Tuning a nanobody against a Sporosarcina sensory transduction regulator

The target is a sensory transduction regulator from Sporosarcina, possibly one domain of it: MINSEIFSKKLMEDDILMERTQDEDGVYFRVRQTLDYGNDVVVAVFFTNSESIVDINIFNIVQINNPAKKAELHSLLNEFNEKFRYIKFIDFDGHVAAQYSYNIEDHFNPQAVINYIGLFLNAAEKVYPALIELKKA

The starting nanobody, numbered sequentially rather than by an antibody scheme: DVQLQASGGGSVQAGGSLRLSCVASQNLSSIFRVGWYRQVPGSQRERVALIWAGYIDYAGSVEGRFTISRDNAKNSIYLQMNNLKPEDSAVYYCRAANNGAYWGQGTQVTVSS

Structure prediction before any mutation:
């Protein structure tokens, strides 16, 4: 059983509903989540075609398009990346997202992915007030 | 719409225990972020415990003393509060969120010295 199917089975066993999509690059699992401040993020778990790499993403944390704020944003993201293990907060041309990628070596543990999602949703939530304050300034 | 009803608050002396319950009007899947929050008048609401698909997080101030759990068969979320301190006095709220968020009404916890 390939790793994305192992993950799909785990989601089903745990009654976790995520939208599964397959494209040319691999398999995505997506779900929208409303965080404590009322903001919505998108969880995206991606398995490459080789089934040996998993990407765990939190998309739509904030959008900050003002170029005058770019330097301060990057300094703030660097500060976050010093605080949180595993995850990286990244500016994708104004779209602030977070990502963790790793290589699946011997035995894929789908519970570990679920645990990372929970941890990363919590991290995205904790950084949101500073990001929204920067956006509004 | 999900309706949440919180109960189990009350008065207790420091060092005591209380168990809060929150009952949902319908079955909540494990994808719901469910948690307990507390608010002292004049302060912002603080999350004290969260459970999502088996992932659990606690505020540092309650870790080791509070335990969150959920029973999906009973549509219920619980907060076991042990070794209570006066600082734990607050109105406690439960929240469930997936694509949208729902709050229960508060239940008062008062911890006396």

Every structure and outcome here comes from prediction, not from measurement.

Q: In the binder's CDR1, Ile31 rests against target Ile16 and Val31, while Ala97 in CDR3 grazes target Thr34. Does swapping isoleucine 31 to threonine and alanine 97 to glycine weaken or strengthen binding?

A: It strengthens predicted binding, and this mutant becomes the best design so far. Thr31 hydrogen bonds to the backbone of target Leu17, and its own backbone bonds to target Gln33. Gly97 only brushes Gln33. Binder Ser29 gains contact with Leu17, though binder Trp52 loses its bond to Gln33. A small polar residue may suit the exposed backbone here, but the two swaps cannot yet be separated.

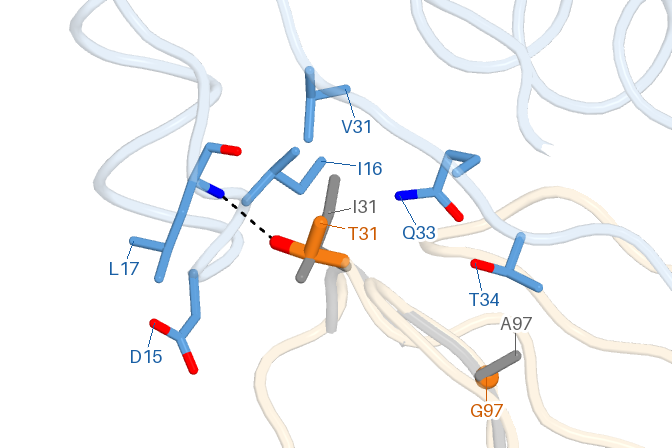
Isoleucine 31 to threonine and alanine 97 to glycine near target Leu17, Gln33 and Thr34, with old side chains gray, new ones orange and target residues blue. These views use one predicted model apiece and draw its polar contacts as dashes; the text counts only contacts that most of the models share.

Q: Binder Thr31 now bonds to target Leu17 and Gln33. In CDR3, Arg95 bonds to the backbone of target Leu35 and forms a salt bridge with Asp36. Comment on whether threonine 31 to phenylalanine with arginine 95 to serine favours or disfavours binding.

A: The pair strongly disfavours predicted binding, and no reliable complex emerges. Phenylalanine has no hydroxyl to offer, and serine is too short and uncharged to replace the salt bridge. Either could be responsible.

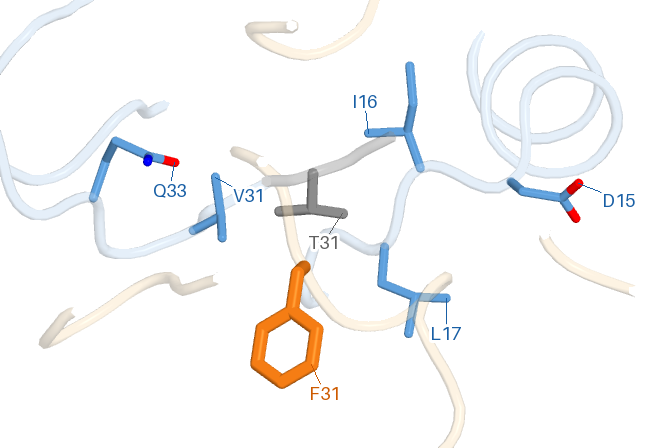
Threonine 31 to phenylalanine, with target Ile16, Leu17 and Gln33.

Q: Gly97 in the best design so far just brushes target Gln33. If we swapped glycine 97 to alanine, would binding suffer?

A: No, predicted binding actually improves, and we keep the swap. Ala97 grazes target Gln33 and Thr34, and framework Arg47 settles against target Asp36. Such light contact suggests that alanine mainly steadies the loop. The design now differs from the start only by Thr31, which therefore earns credit on its own.

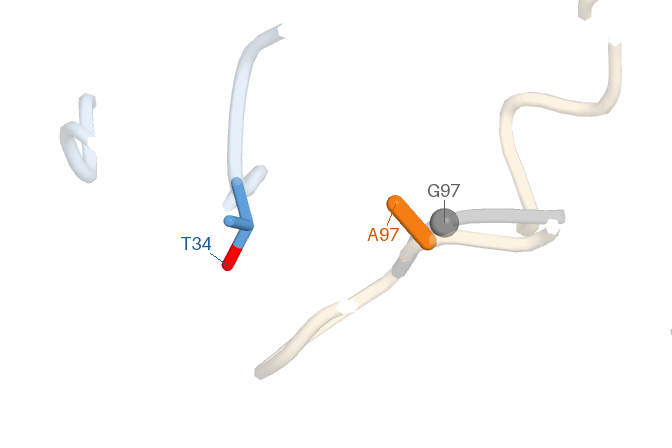
Glycine 97 to alanine, beside target Thr34.

Q: In CDR1, Ser30 bonds to the backbone of target Asp14 and pairs backbone to backbone with Asp15. Binder Arg95 holds target Thr34, Leu35 and Asp36, and the backbone of binder Gly100 bonds to Thr34. Does serine 30 to alanine, with arginine 95 to tyrosine and glycine 100 to leucine, weaken or strengthen binding?

A: It greatly weakens predicted binding, leaving no dependable placement on the target. A hydroxyl, a positive charge and glycine's flexibility disappear together, so we cannot single out one cause.

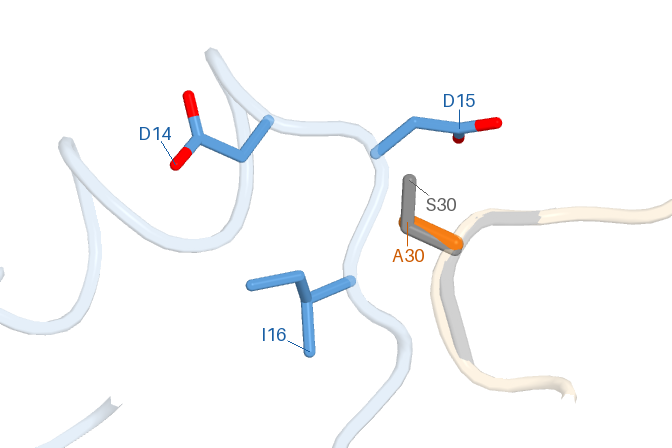
Serine 30 to alanine, with target Asp14, Asp15 and Ile16.

Q: In CDR2, Ala53 touches target Ile16, and Tyr55 lies on Gly118 and Leu119 of a target helix. In CDR3, Asn99 leans on target Arg32. Comment on whether alanine 53 to proline, tyrosine 55 to phenylalanine and asparagine 99 to serine together favour or disfavour binding.

A: They favour predicted binding, and all three join the best design so far. Pro53 and Ser99 keep the old partners, while Phe55 also reaches target Asn122. Some contacts go, including the bond from binder Asn98 to target Gln33. Proline may stiffen the loop, and phenylalanine may sit more comfortably on a largely nonpolar patch, but the gain belongs to the trio.

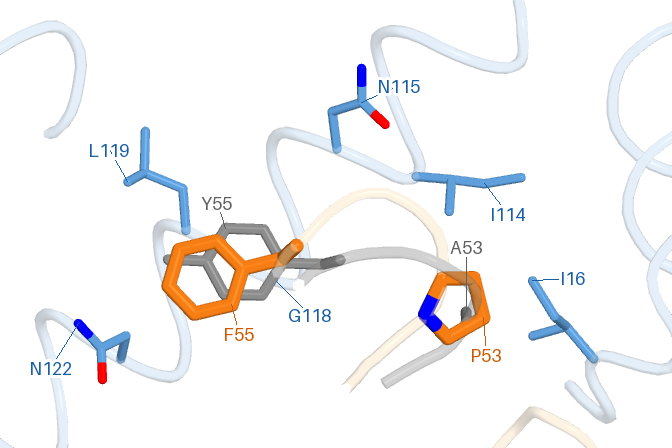
Tyrosine 55 to phenylalanine and alanine 53 to proline, with target Ile16, Gly118, Leu119 and Asn122.

Q: Binder Ser29 rests on target Leu17, and Gly54 in CDR2 skims Gln111 and Asn115 on the target helix. If we swapped serine 29 to glutamate and glycine 54 to tyrosine, would binding suffer?

A: Yes, predicted binding suffers badly, and the model cannot place the mutant with confidence. Tyrosine may crowd the helix, and glutamate brings negative charge toward the loop carrying target Asp14 and Asp15.

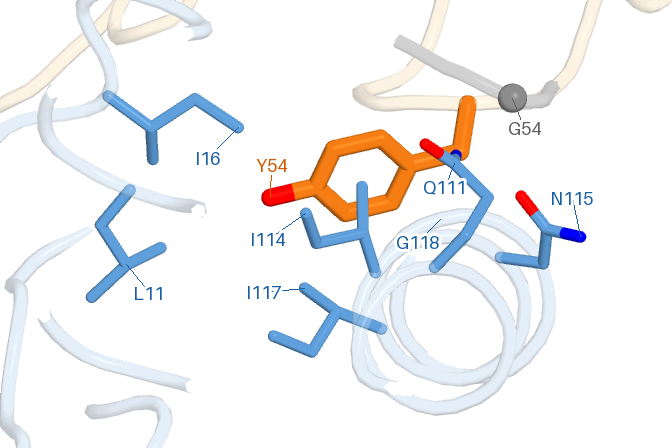
Glycine 54 to tyrosine, overlaid on the earlier design's pose, with target Gln111, Ile114 and Asn115.

Q: Binder Ser30 bonds to the backbone at target Asp14 and Asp15. Does serine 30 to lysine weaken or strengthen binding?

A: It sharply weakens predicted binding. Lys30 keeps the backbone pairing with Asp15, but loses the bond to Asp14 and forms no salt bridge. A close fit to the backbone seems to matter more here than an opposite charge.

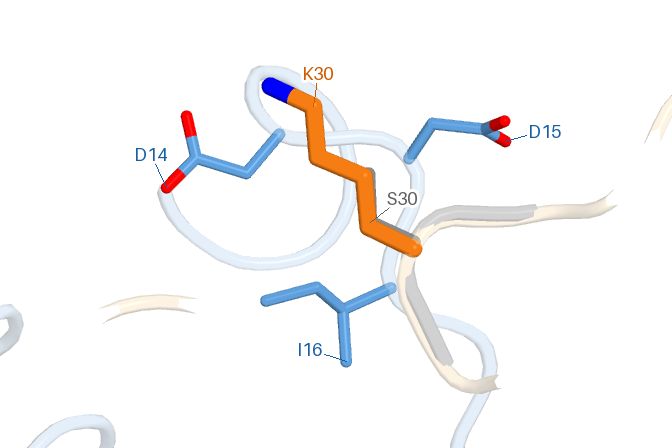
Serine 30 to lysine, with target Asp14, Asp15 and Ile16.

Q: Binder Ser29 touches target Leu17, and binder Ser99 touches target Arg32. Comment on whether serine 29 to threonine with serine 99 to arginine favours or disfavours binding.

A: The pair disfavours predicted binding. Thr29 adds contact with target Asp15, and binder Asn98 regains its bond to Gln33, but Arg99 puts a positive charge close to Arg32. Repulsion may outweigh those gains, though neither swap is tested alone.

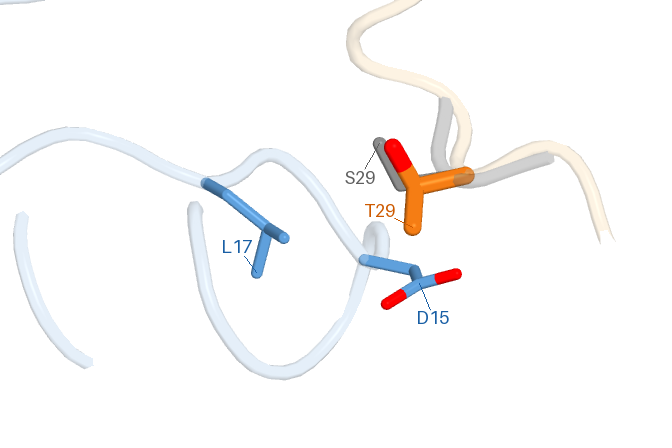
Serine 29 to threonine, with target Asp15 and Leu17.

Q: Binder Gly54 makes only glancing contact with target Gln111 and Asn115. If we swapped glycine 54 to aspartate, would binding suffer?

A: Yes, predicted binding falls steeply. Asp54 merely brushes Gln111, and binder Pro53 gains contact with target Ile114. These changes explain little. The loop may need a backbone shape that glycine adopts easily, which would also fit the tyrosine mutant.

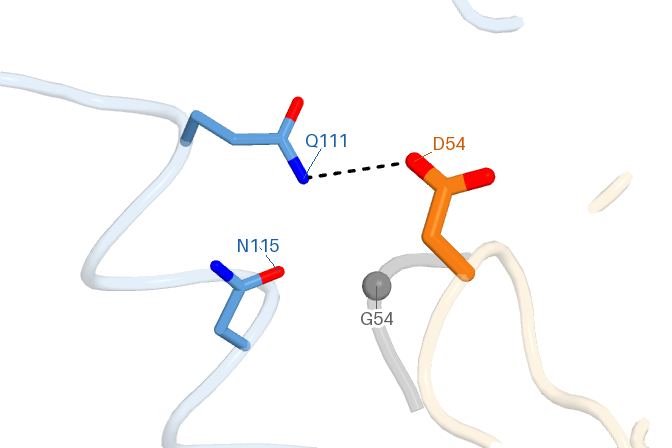
Glycine 54 to aspartate, with target Gln111 and Asn115.

Q: In CDR1, Arg33 lies against target Leu121 and forms a salt bridge with Glu125. Binder Arg95 pairs with target Asp36 and bonds to the backbone just before it. Does arginine 33 to tyrosine with arginine 95 to leucine weaken or strengthen binding?

A: It weakens predicted binding severely, with no trustworthy arrangement of the two proteins. Neither replacement carries a charge, so the likely cost is two salt bridges to an acidic surface.

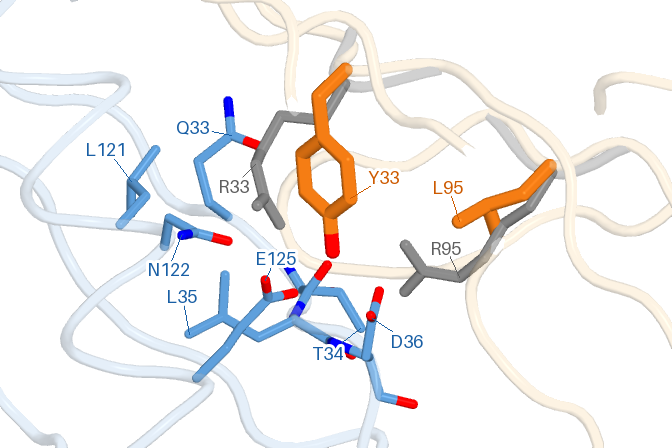
Arginine 33 to tyrosine and arginine 95 to leucine, overlaid on the earlier design's pose, with target Asp36, Leu121 and Glu125.

Q: Binder Ser30 bonds to target Asp14 and Asp15, Pro53 rests on target Ile16, and Ser99 on target Arg32. Comment on whether serine 30 to tyrosine, proline 53 to histidine and serine 99 to glutamine together favour or disfavour binding.

A: They heavily disfavour predicted binding, despite new contacts. His53 hydrogen bonds to target Asp14 and Gln111, and the Gln99 backbone bonds to Arg32. Tyr30, however, lies against Asp14 and Ile16 without either of serine's bonds, and binder Thr31 and Arg95 each lose a bond. The added bulk may pull the loops out of register.

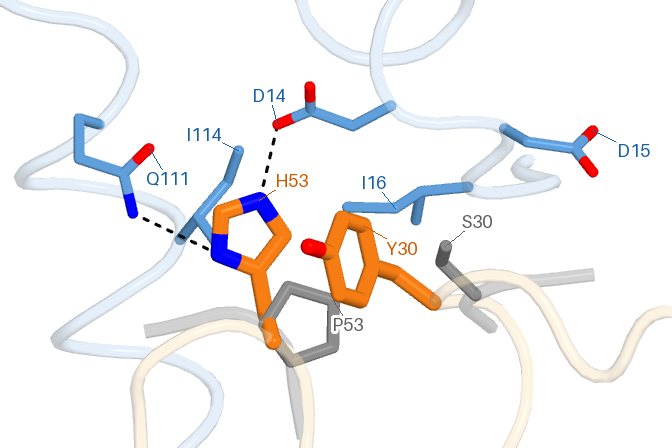
Proline 53 to histidine and serine 30 to tyrosine, with target Asp14, Ile16 and Gln111.

Q: Binder Thr31 links to the backbone of target Leu17 and to Gln33. If we swapped threonine 31 to tyrosine, would binding suffer?

A: Yes, predicted binding suffers greatly, and no convincing complex forms. Tyrosine has a hydroxyl too, but at the far end of a ring that is probably too large for this spot.

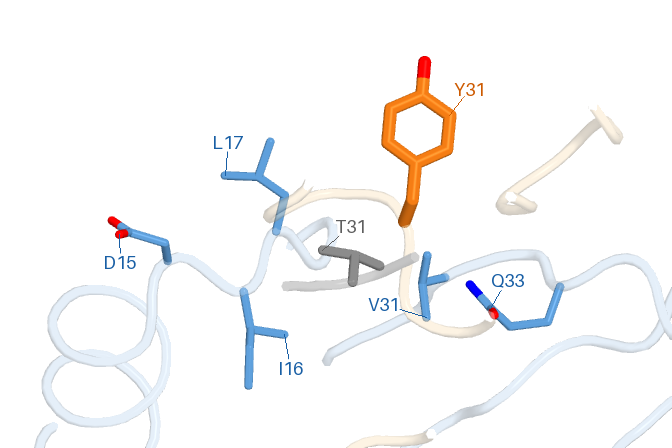
Threonine 31 to tyrosine, with target Leu17, Val31 and Gln33.

Q: Binder Ser29 sits against target Leu17, and binder Ser99 against target Arg32. Does serine 29 to aspartate with serine 99 to glutamate weaken or strengthen binding?

A: It weakens predicted binding by a wide margin. Glu99 touches Arg32 without forming a salt bridge. Asp29 only skims target Asp15 and Leu17, and binder Thr31 trades its bond to Leu17 for simple packing. An acid beside the acidic loop may unsettle CDR1, although Glu99 could share the blame.

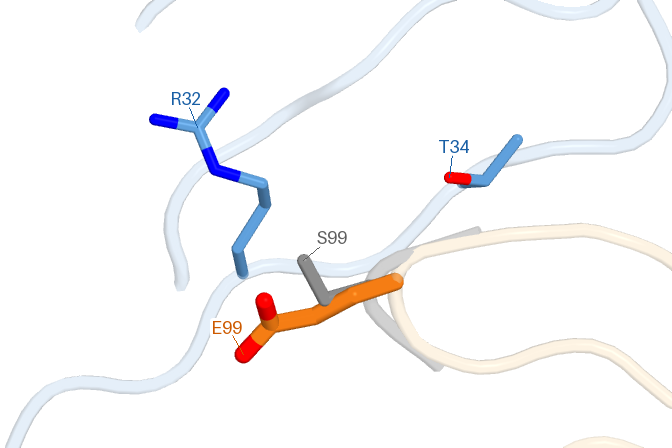
Serine 99 to glutamate, with target Arg32 and Thr34.

Q: Binder Arg33 spans target Leu121 and Glu125. Comment on whether arginine 33 to proline favours or disfavours binding.

A: It strongly disfavours predicted binding, and the docking becomes uncertain. Proline cannot make the salt bridge and may also distort the binder's backbone, so charge need not be the whole story.

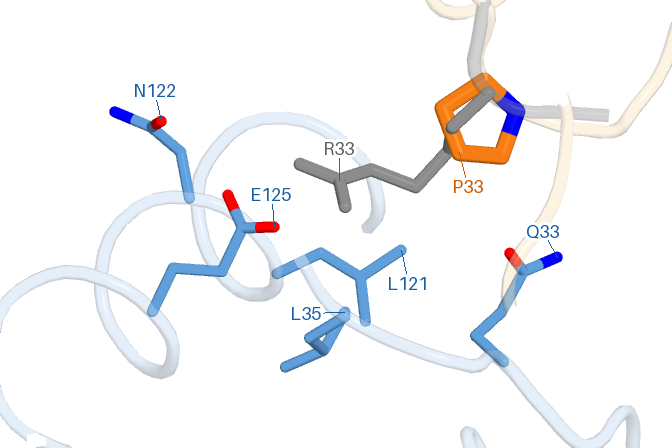
Arginine 33 to proline, overlaid on the earlier design's pose, with target Leu121 and Glu125.

Q: Binder Thr31 bonds to target Leu17 through its side chain and to Gln33 through its backbone. If we swapped threonine 31 to glutamine, would binding suffer?

A: Yes, predicted binding drops a long way. Gln31 keeps both bonds and also leans on Leu17, while binder Arg95 loses its bond to the backbone of target Thr34. The contacts hardly account for so large a drop, but the longer side chain may strain the fit.

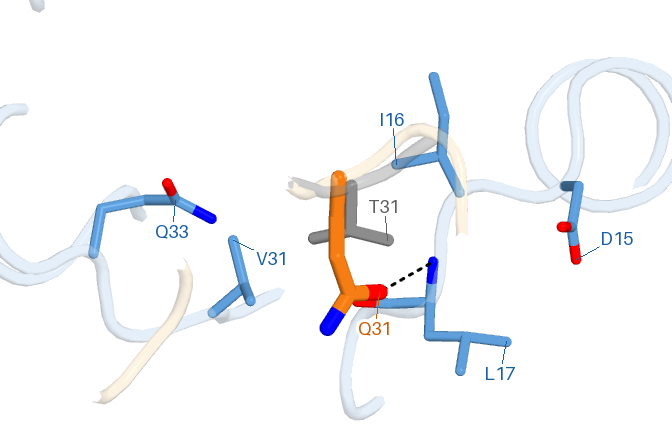
Threonine 31 to glutamine, with target Ile16, Leu17 and Gln33.

Q: The hydroxyl of binder Ser30 reaches the backbone of target Asp14, beside a backbone pairing with Asp15. Does serine 30 to threonine weaken or strengthen binding?

A: It weakens predicted binding a great deal. Thr30 retains serine's bonds and even adds one to the backbone of Asp15, so the contacts give no explanation. Perhaps even one extra methyl group is awkward here.

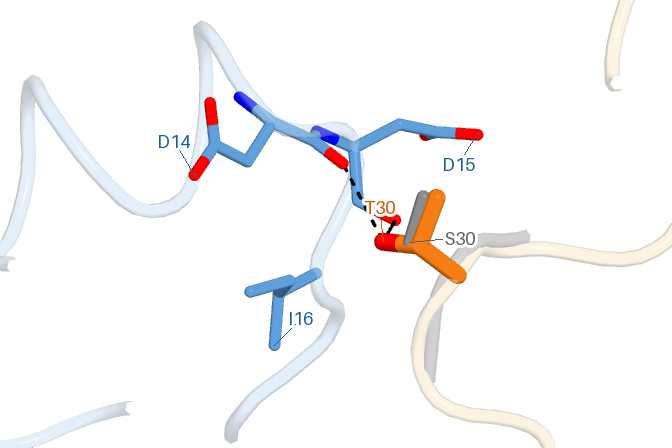
Serine 30 to threonine, with target Asp14, Asp15 and Ile16.

Q: Binder Ala97 lightly touches target Gln33 and Thr34. Comment on whether alanine 97 to glycine, now in the presence of Pro53, Phe55 and Ser99, favours or disfavours binding.

A: It markedly disfavours predicted binding, and no reliable complex is found. This agrees with the earlier preference for alanine, and suggests that glycine leaves CDR3 too flexible.

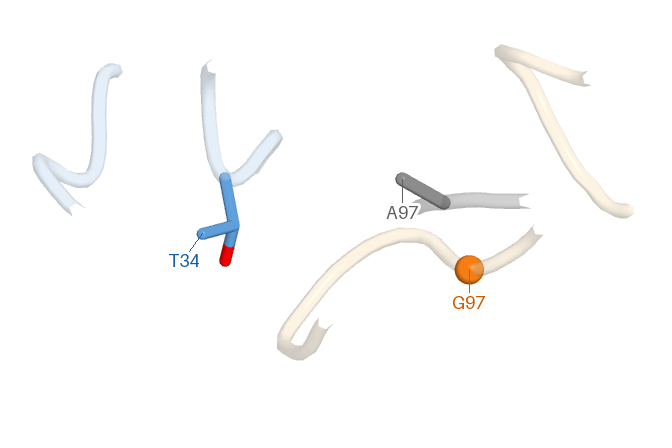
Alanine 97 to glycine, next to target Thr34.

The overall best design carries isoleucine 31 to threonine, alanine 53 to proline, tyrosine 55 to phenylalanine and asparagine 99 to serine. It has a confidently modelled interface and is predicted to bind far better than the start.

Its sequence is: DVQLQASGGGSVQAGGSLRLSCVASQNLSSTFRVGWYRQVPGSQRERVALIWPGFIDYAGSVEGRFTISRDNAKNSIYLQMNNLKPEDSAVYYCRAANSGAYWGQGTQVTVSS

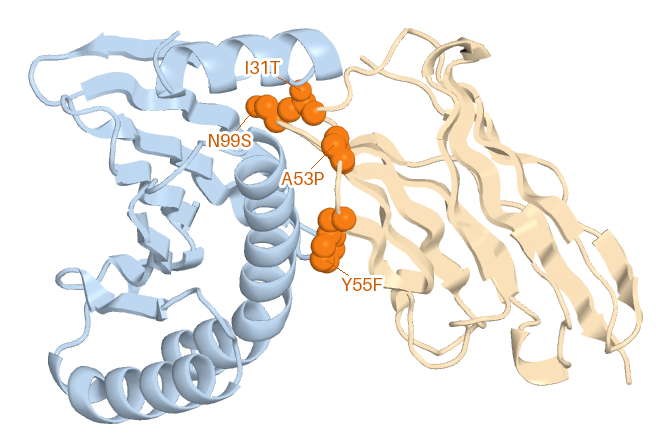
The final complex, with the target pale blue, the binder pale orange and the side chains that differ from the start as orange spheres.

So what does this target want? Along its loop from Asp14 to Leu17, the predictions favour small hydroxyl side chains that bond to backbone, specifically binder Ser30 and Thr31. At its acidic Asp36 and Glu125, they favour positive charge from binder Arg33, Arg47 and Arg95, with framework Tyr37 also bonding to Asp36. Arg95 is only ever swapped alongside other residues, and Arg47 and Tyr37 never are, so their individual worth is inferred.

On the target helix around Gly118, the favoured design lays the aromatic rings of Trp52 and Phe55, with Pro53 against target Ile16 and glycine retained at binder position 54. Along the target strand, the backbones of binder Asn98 and Gly100 bond to Thr34, with Ala97 nearby and a small, neutral Ser99 against Arg32.

The predictions argue against larger side chains at binder positions 30 and 31, any tested replacement of Gly54 or the arginines, and glycine at 97. Less certainly, they discourage acids at 29 and charge at 99. Throughout, they favour compact residues that preserve the fit over bigger ones that merely add contacts.